The target is a bacterial replication regulatory protein.

Target sequence: MNKQQQTALNMARFIRSQSLILLEKLDALDADEQAAMCERLHELAEELQNSIQARFEAESETGT

Starting antibody Fv, with VH and VL each numbered sequentially: VH: QVQLQQSGAELVRPGTSVKVSCKASGYTSTDGYAEWIKQRPGQGLEWIGVIYAGLGEINYNEKFRVKATLTADKSSSTAYMQLSSLTSDDSAVYFCARGKRTYWGQGTLVTVSA VL: DIVMTQAAPSVPVTPGESVSISCRSSKSLSSVLGIRGIFWFLQRPGQSPQVLIYRASDRHSGVPDRFSGSGSGTAFTLRISRVEAEDVGVYYCMQFYKGLGTFGSGTRLEIK

Computed backbone of the complex, before any changes:
């Protein structure tokens, strides 16, 4: 994985991690509508992280 | 101190509609969030649906998607549930809940009688 | 759709003893978001339900520490130690995920 690919993956990991922290904060504030939005954000961030990782690992194995 | 006050008992005829209200007081959240739950006499709890009024979203238990219509008035902190085409199967106590089911109304008895 | 099953419709108990109430989900709920939506409620006779446990194991404010929740995956348990007369009522598990909720069928706690 090249440096630019690793940076993108690290940013995706960070977004996923921060969405869980945000969800905990929204729960503590009783912001139930925003917490519902944040649950969806977290699931999409997890999907994105997994998709980015799979793509860039496949590209590294083929030398592309 | 959060309180959810529901509208009074309803005695209604088959084929009509009824609208139950649930007013929140003492609640610091401005969310239009509310859930509704059905309980037939001597039976368990059945989840009807949730309204996220500030998001413009409503999710129903598919069993109730045609039967129930959820609305809310954020300015009065009041949630509503309308039940349509009433039959004897709709005779139950109906609860509203907010705050991820932390706060419950007292229940509204709906009796459908010929 | 997730089904929450409470196989025991009632559980008899002698005051001062301990009891466990079981709840099983039709789908595995081991993720953070899955566990976040696992609740237990008590409905005493003639009253509205009240929350006891959230996030599968966290006691709600004011709930005595003799109530405890555990579990993940498909199996969840509410344990009540030193049962008191005021604990009589019906206990419900619940799952809430992606804006959809499902209650278990309920388990009645009865004093022998």
């Amino acid at each position: 994985m090249n440096k630019q690919q690793q940076t993108a993956l690290n940013m995706a990991r960070f977004i996923r991690s921060q969405s869980l922290i945000l969800l905990e904060k929204l729960d503590a504030l009783d912001a139930d509508e925003q917490a519902a939005m944040c649950e969806r954000l977290h699931e999409l961030a997890e999907e994105l992280q997994n998709s980015i990782q799979a793509r860039f690992e496949a590209e590294s194995e083929t030398g592309t | 101190q959060v309180q959810l006050q529901q509208s009074g008992a309803e005695l209604v005829r088959p084929g009509t509609s009824v609208k139950v209200s649930c007013k929140a007081s003492g609640y610091t959240s401005t969310d239009g969030y509310a859930e509704w739950i059905k309980q037939r006499p001597g039976q368990g709890l059945e989840w009807i649906g949730v309204i996220y009024a500030g998001l413009g979203e409503i999710n129903y238990n598919e069993k109730f998607r045609v039967k129930a219509t959820l609305t809310a008035d954020k300015s009065s902190s009041t949630a509503y549930m309308q039940l349509s085409s009433l039959t004897s199967d709709d005779s139950a106590v109906y609860f509203c809940a907010r705050g991820k089911r932390t706060y419950w109304g007292q229940g509204t008895l709906v009796t459908v009688s010929a | 759709d997730i089904v929450m099953t409470q196989a025991a419709p009632s559980v008899p108990v002698t005051p001062g003893e301990s009891v466990s109430i079981s709840c099983r989900s039709s789908k595995s709920l081991s993720s953070v978001l899955g566990i976040r939506g696992i609740f237990w409620f008590l409905q005493r006779p003639g009253q509205s339900p009240q929350v006891l446990i959230y996030r599968a194991s966290d006691r709600h404010s004011g709930v005595p520490d003799r109530f405890s929740g555990s579990g993940s995956g498909t199996a969840f348990t509410l344990r009540i130690s030193r049962v008191e007369a005021e604990d009589v009522g019906v206990y419900y598990c619940m799952q809430f995920y992606k804006g959809l909720g499902t209650f278990g069928s309920g388990t009645r706690l009865e004093i022998k």

Nothing here rests on a measurement; the structures and the effects on binding are all predictions.

## Candidate 1: Two histidines

VH Tyr33→His + VL Tyr97→His is predicted to bind about as well as the starting design, which remains the baseline. In CDR-H1, VH His33 still rests against target Asp32 and adds a hydrogen bond to it. In CDR-L3, VL His97 preserves the tyrosine's hydrogen bond to target Glu43. Nearby, VH Asp31 and Gly32 lose hydrogen bonds while VH Leu55 gains one, so the changes may cancel out.

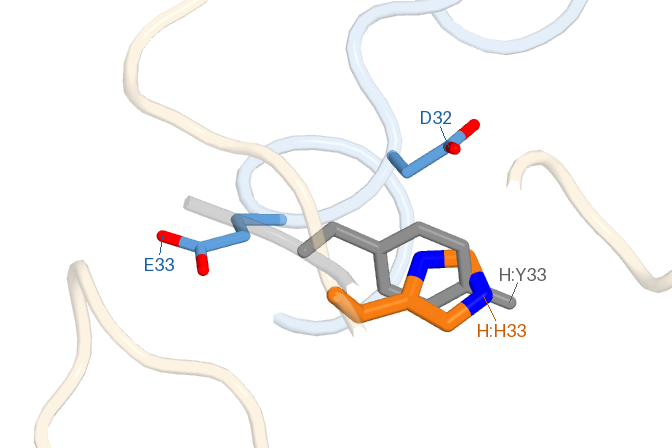
VH Tyr33→His beside target Asp32 and Glu33, with the old side chain in gray, the new one in orange and target residues in blue. Only one of the repeated predictions is pictured each time, with dashes for its possible hydrogen bonds; the description keeps to bonds found in a majority of the models.

## Candidate 2: Glycine at VH 33

With VH Tyr33→Gly, predicted binding is worse, and the mutation is dropped. The glycine backbone hydrogen-bonds to target Asp32, but the ring that lay against that residue is gone, and neighboring VH Asp31 loses contacts too. A side chain here probably helps fill the interface and steady the loop.

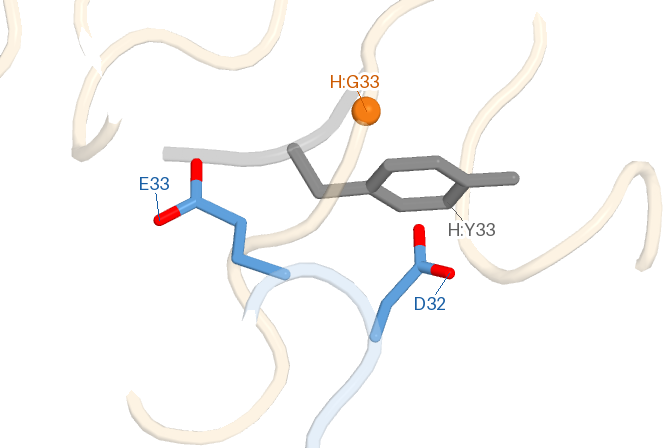
VH Tyr33→Gly near target Asp32 and Glu33.

## Candidate 3: Aspartate in CDR-L1

VL Leu33→Asp is predicted to bind worse, so leucine stays. It lies across target Glu39, His42 and Glu43. Aspartate gains a hydrogen bond to that histidine but puts a negative charge near target Glu46, and repulsion is a likely cost. Salt bridges also disappear between VL Arg36 and target Glu39, and between VH Lys100 and target Asp32.

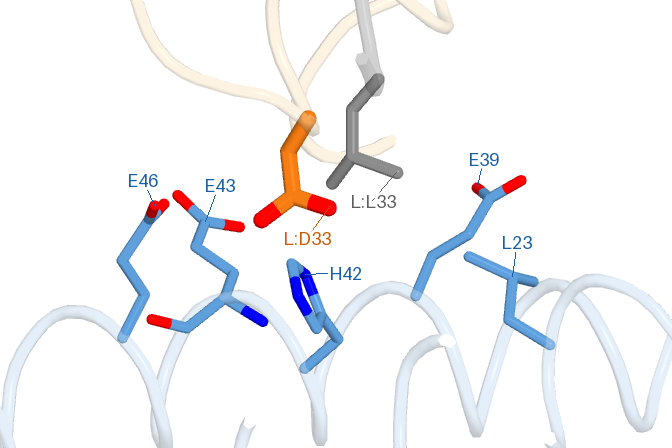
VL Leu33→Asp among target Leu23, Glu39, His42, Glu43 and Glu46.

## Candidate 4: Across CDR-H1 and CDR-H2

The combination VH Tyr27→Ser + VH Gly32→Asp + VH Tyr33→Trp + VH Ala53→Phe is predicted to bind far worse and is set aside. In the baseline, VH Tyr27 grazes target Asp30 and Asp32, VH Tyr33 leans on the latter, and the backbones of VH Gly32 and Ala53 hydrogen-bond to target Glu33. The candidate cannot be placed reliably on the target. Extra bulk and negative charge could disrupt this close approach, though no single mutation can be blamed.

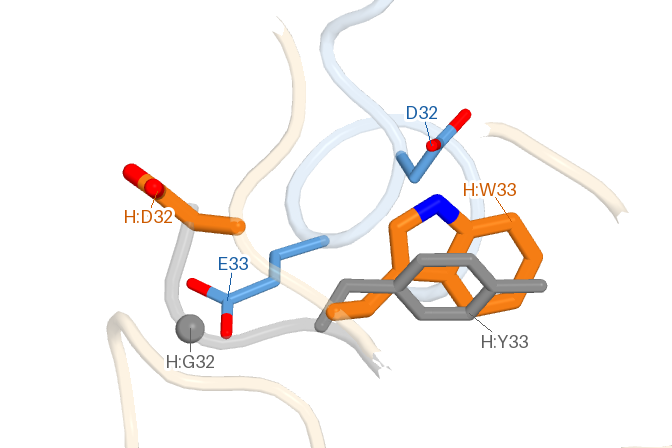
VH Tyr33→Trp + VH Gly32→Asp laid onto the baseline pose, with target Asp32 and Glu33.

## Candidate 5: Changes in four loops

Predicted binding holds about level for VH Asp31→Phe + VH Tyr52→Met + VH Gly99→His + VL Lys98→Gln, leaving the baseline in place. VH Phe31 gives up the aspartate's hydrogen bonds to the target backbone, while VH Met52 covers target Glu33 and Ala36 as tyrosine did. In CDR-H3, VH His99 hydrogen-bonds to target Asp30 and Asp32, where glycine made almost no contact. VL Gln98 trades a salt bridge with target Glu43 for a hydrogen bond. Gains and losses plausibly balance.

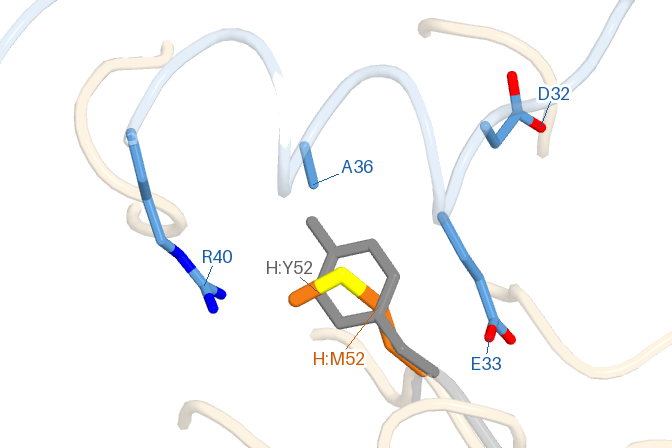
VH Tyr52→Met with target Asp32, Glu33, Ala36 and Arg40.

## Candidate 6: Phenylalanine in CDR-L1

The design with VL Leu33→Phe is predicted to bind worse and is not kept. The ring retains leucine's partners and also reaches target Leu23, while VL Arg36 stops resting against target Glu39. These contacts do not clearly explain the decline; perhaps a larger, rigid ring fits less comfortably.

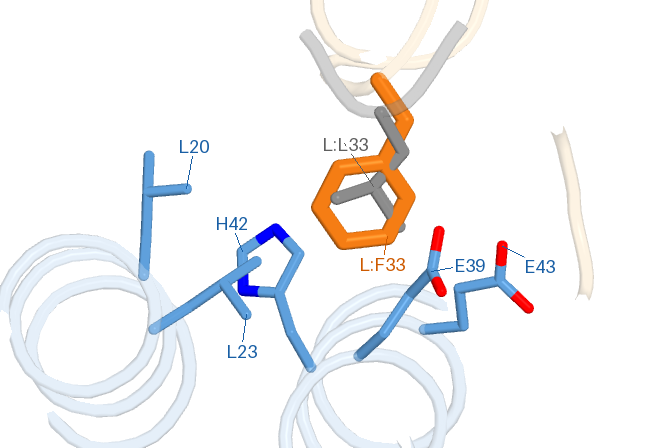
VL Leu33→Phe among target Leu20, Leu23, Glu39, His42 and Glu43.

## Candidate 7: Threonine and arginine

VH Asp31→Thr + VL Lys98→Arg leaves predicted binding essentially unchanged, and the baseline stands. Threonine removes a negative charge near target Asp32 and Glu33 but forfeits hydrogen bonds to their backbone. VL Arg98 keeps the salt bridge to target Glu43, lies against that residue and adds a backbone hydrogen bond to target Glu39. The mutations may each be neutral, or they may offset each other.

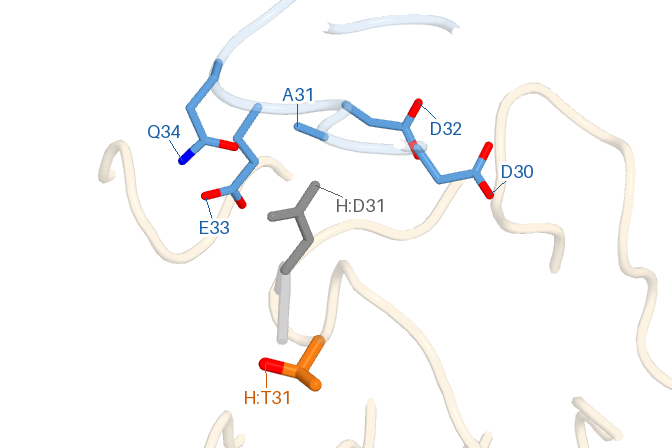
VH Asp31→Thr beside target Asp30 through Gln34.

## Candidate 8: CDR-H2 and a neighbor

VH Asp31→Asn + VH Tyr52→Met + VH Gly54→Pro + VH Leu55→Val is predicted to bind much worse and is discarded. All four original residues touch target Glu33, and the candidate has no trustworthy pose. Proline is a reasonable suspect, since it restricts the loop and lacks the backbone NH that VH Gly54 can offer that glutamate. Its effect is not isolated, however.

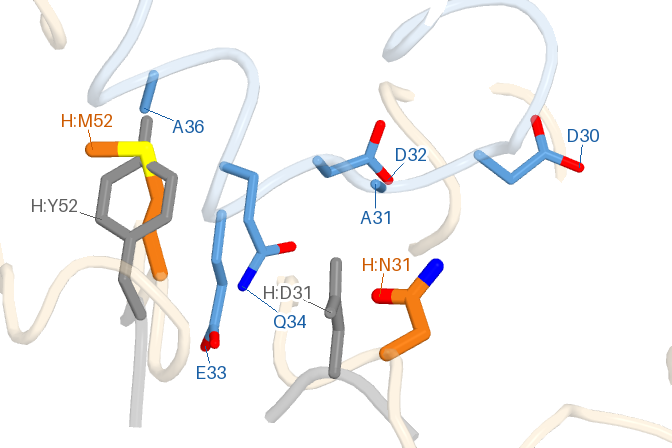
VH Asp31→Asn + VH Tyr52→Met laid onto the baseline pose, with target Asp30 through Gln34 and Ala36.

## Candidate 9: Phenylalanine in CDR-L3

VL Tyr97→Phe makes little difference to predicted binding and is not adopted. Removing the hydroxyl ends the hydrogen bond to target Glu43, and the ring settles against target Glu39 instead. That bond appears dispensable, or at least replaceable by packing.

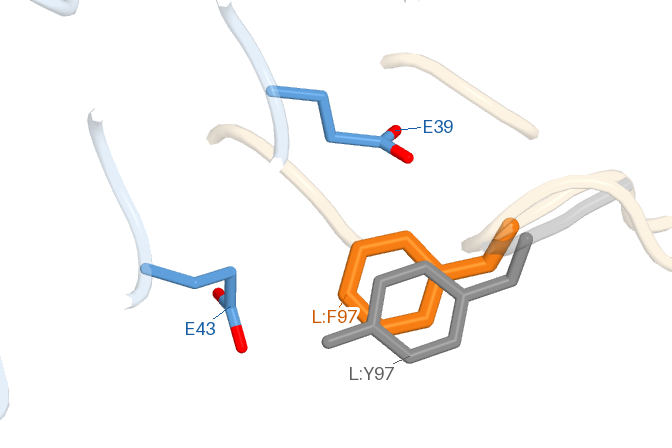
VL Tyr97→Phe with target Glu39 and Glu43.

## Candidate 10: Asparagine and arginine

VH Gly54→Asn + VL Lys98→Arg is predicted to bind better and becomes the baseline. VH Asn54 preserves the backbone hydrogen bond to target Glu33, and its side chain adds packing and a hydrogen bond, the amide being a natural donor for a carboxylate. VL Arg98 again engages target Glu39 and Glu43. Because that arginine also appears in the neutral candidate 7, asparagine may be the larger contributor, but neither mutation is tested alone.

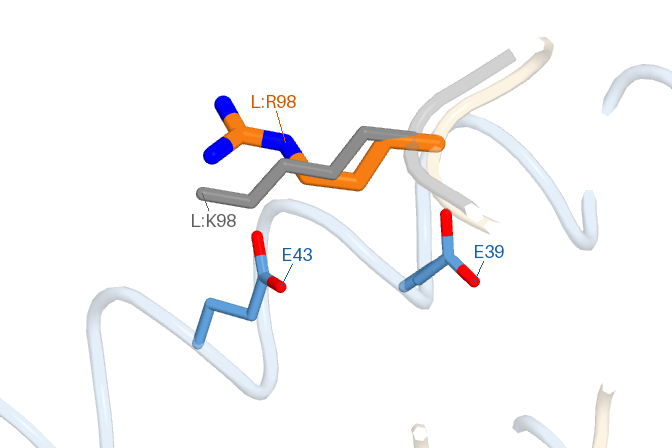
VL Lys98→Arg beside target Glu39 and Glu43.

## Candidate 11: Lysine at VH 33

With VH Tyr33→Lys, the design is predicted to bind better, and the mutation joins the baseline. Lysine lies against target Asp32 as tyrosine did, preserving the packing that glycine lost. It forms no salt bridge itself, although VH Lys100 gains one with target Asp30. A long, positively charged side chain probably suits this acidic patch even without a direct ion pair.

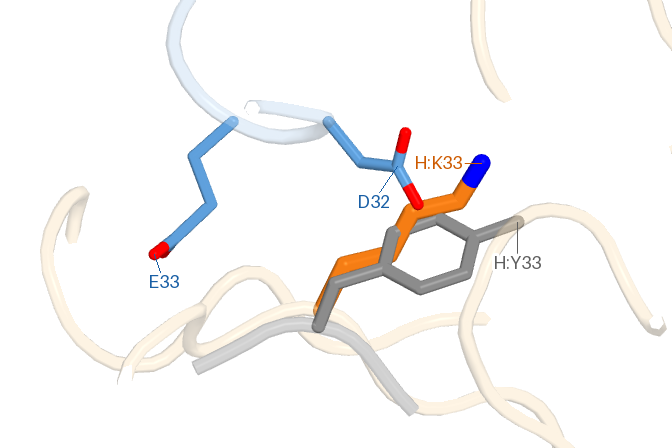
VH Tyr33→Lys near target Asp32 and Glu33.

## Candidate 12: Arginine at VH 100

VH Lys100→Arg is predicted to bind about equally well, so the baseline keeps lysine. This CDR-H3 residue forms salt bridges with target Asp30 and Asp32 and hydrogen-bonds to the backbone of target Asp27. Arginine pairs with the side chain of target Asp27 instead. Either positive residue seems able to find a partner in this cluster.

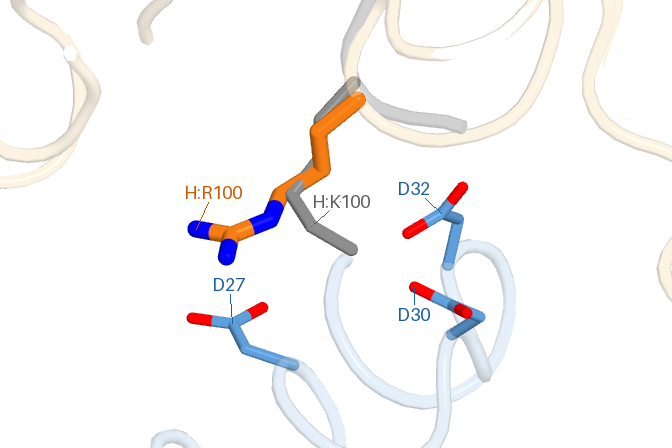
VH Lys100→Arg among target Asp27, Asp30 and Asp32.

## Candidate 13: Aspartate in CDR-H2

For VH Tyr52→Asp, the prediction is far worse binding, and tyrosine is retained. Its ring covers target Glu33 and Ala36, whereas the aspartate variant yields no dependable pose. The likely problem is twofold: a broad packing surface disappears, and a negative charge arrives beside the glutamate that this loop grips.

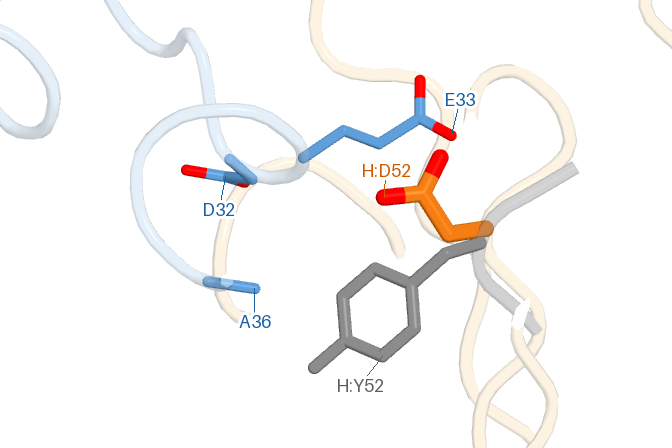
VH Tyr52→Asp laid onto the baseline pose, with target Asp32, Glu33 and Ala36.

## Candidate 14: CDR-H2 with CDR-L3

Together, VH Tyr52→Phe + VH Leu55→Met + VL Tyr97→Arg + VL Arg98→Lys are predicted to leave binding much as it is, and none is carried forward here. VH Phe52 still covers target Glu33 and Ala36, suggesting that the hydroxyl is unnecessary. VH Met55 takes over leucine's contacts with target Glu33 and Met37. VL Arg97 replaces a hydrogen bond and packing at target Glu43 with a salt bridge, and VL Lys98 keeps the arginine's contacts.

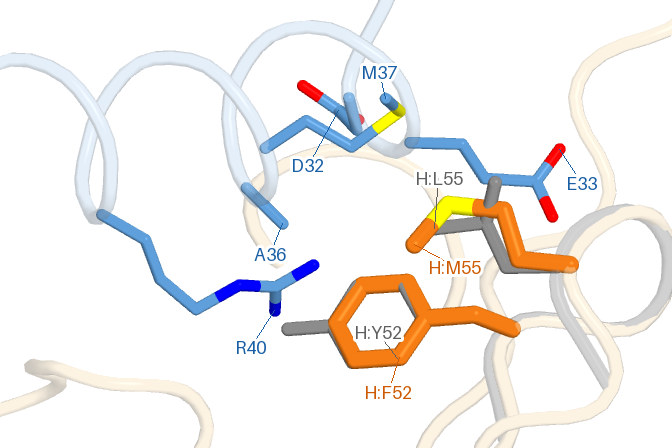
VH Tyr52→Phe + VH Leu55→Met with target Asp32, Glu33, Ala36, Met37 and Arg40.

## Candidate 15: CDR-H3 with CDR-L3

VH Gly99→Arg + VH Lys100→Arg + VH Arg101→Tyr + VL Tyr97→Arg is predicted to bind better, and all four enter the baseline. Where glycine only brushed target Asp32, VH Arg99 reaches target Asp30 with packing and a salt bridge. VH Arg100 keeps lysine's bridges to target Asp30 and Asp32, and VL Arg97 pairs with target Glu43. VH position 101 has no consistent contact before or after. Better charge pairing is a plausible explanation, but the credit belongs to the set.

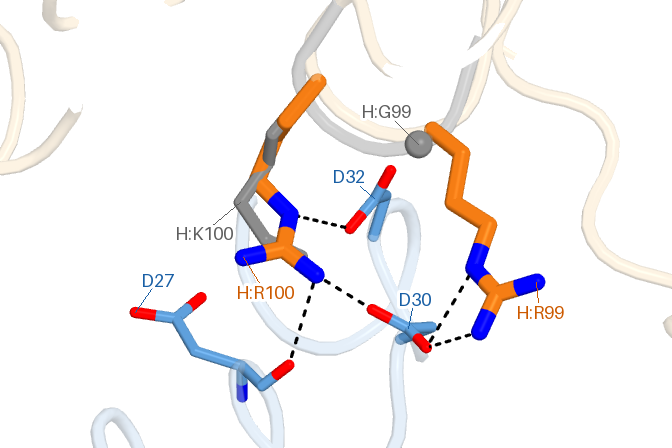
VH Lys100→Arg + VH Gly99→Arg among target Asp27, Asp30 and Asp32.

## Candidate 16: All three VH loops

With VH Gly32→Asp + VH Leu55→Asp + VH Arg99→Asn + VH Arg100→Lys, the design is predicted to bind far worse, and the baseline holds. No reliable pose emerges, so only the old contacts offer clues. Both aspartates replace residues whose backbones hydrogen-bond to target Glu33, and asparagine cannot reproduce the salt bridge to target Asp30. The shift toward negative charge probably hurts. VH Lys100 is a less likely culprit, having served in earlier baselines.

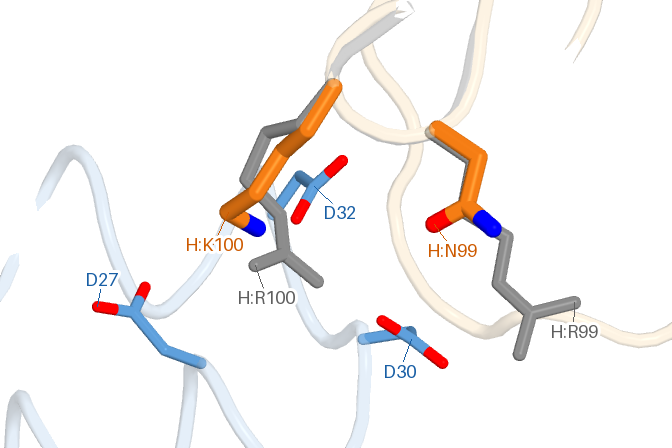
VH Arg100→Lys + VH Arg99→Asn laid onto the baseline pose, with target Asp27, Asp30 and Asp32.

## Candidate 17: The VH loops with CDR-L1

VH Gly32→Asp + VH Asn54→Arg + VH Arg100→Tyr + VL Leu33→Val is predicted to bind much worse and is rejected. The antibody sits differently on the target. VH Asp32 and Arg54 lose their predecessors' hold on target Glu33, VH Tyr100 meets target Leu20 and Glu24 instead of the aspartate cluster, and VL Val33 moves from target His42 and Glu43 to Asp27 and Ala35. Altering several anchors at once may leave too little to hold the original pose.

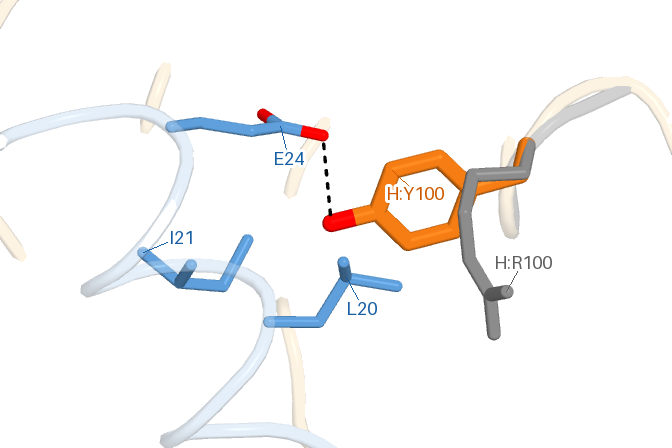
VH Arg100→Tyr with target Leu20, Ile21 and Glu24, the baseline binder laid onto the candidate's pose.

## Candidate 18: Branched side chains

VH Arg99→Val + VL Val32→Ile is on a par with the baseline in predicted binding and does not replace it. VH Val99 still touches target Asp30 without the salt bridge, and VL Ile32 keeps valine's hydrophobic contact with target Leu20. This suggests that a charge at VH 99 is not essential.

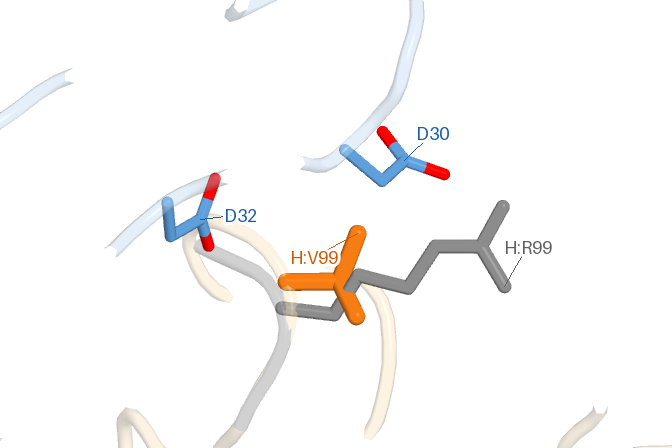
VH Arg99→Val beside target Asp30 and Asp32.

## The resulting design

Candidate 15 is the best overall and is predicted to bind far better than the start, with a confidently modelled interface. It carries VH Tyr33→Lys + VH Gly54→Asn + VH Gly99→Arg + VH Lys100→Arg + VH Arg101→Tyr + VL Tyr97→Arg + VL Lys98→Arg.

Final sequence: VH: QVQLQQSGAELVRPGTSVKVSCKASGYTSTDGKAEWIKQRPGQGLEWIGVIYANLGEINYNEKFRVKATLTADKSSSTAYMQLSSLTSDDSAVYFCARRRYTYWGQGTLVTVSA VL: DIVMTQAAPSVPVTPGESVSISCRSSKSLSSVLGIRGIFWFLQRPGQSPQVLIYRASDRHSGVPDRFSGSGSGTAFTLRISRVEAEDVGVYYCMQFRRGLGTFGSGTRLEIK

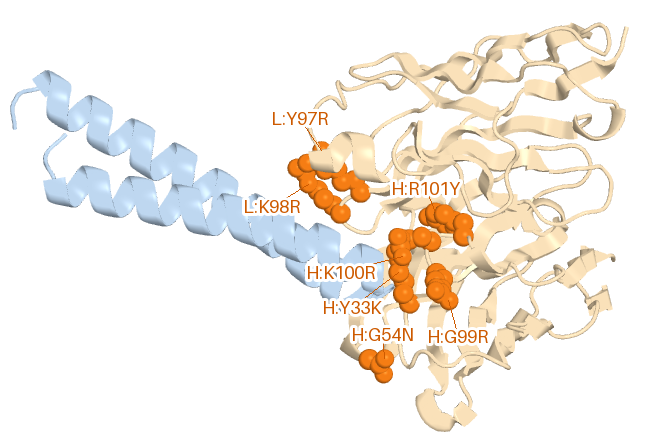
The whole final complex, with the target in pale blue, the binder in pale orange and side chains that differ from the start as orange spheres.

## What this target wants

The predictions favor long, positive side chains facing this acidic, mostly helical surface. Lysine at VH 33, against target Asp32, is the clearest case. Lysine or arginine suits VH 100 near target Asp27, Asp30 and Asp32, and VL 98 at target Glu43. Arginine also fits VH 99 and VL 97, though both tolerate uncharged residues.

They also favor surrounding target Glu33 with backbone hydrogen bonds from VH Gly32 and VH 53 to 55, supplemented by asparagine at VH 54. Packing comes from tyrosine, phenylalanine or methionine at VH 52, leucine or methionine at VH 55, valine or isoleucine at VL 32, and leucine at VL 33. VH Glu57 and VL Arg36 form salt bridges with target Arg40 and Asp27, respectively, but neither is varied.

The predictions argue against aspartate at VH 52 or VL 33, glycine at VH 33 and phenylalanine at VL 33. Aspartate at VH 32 or 55 and proline at VH 54 also deserve caution, although they appear only in combinations.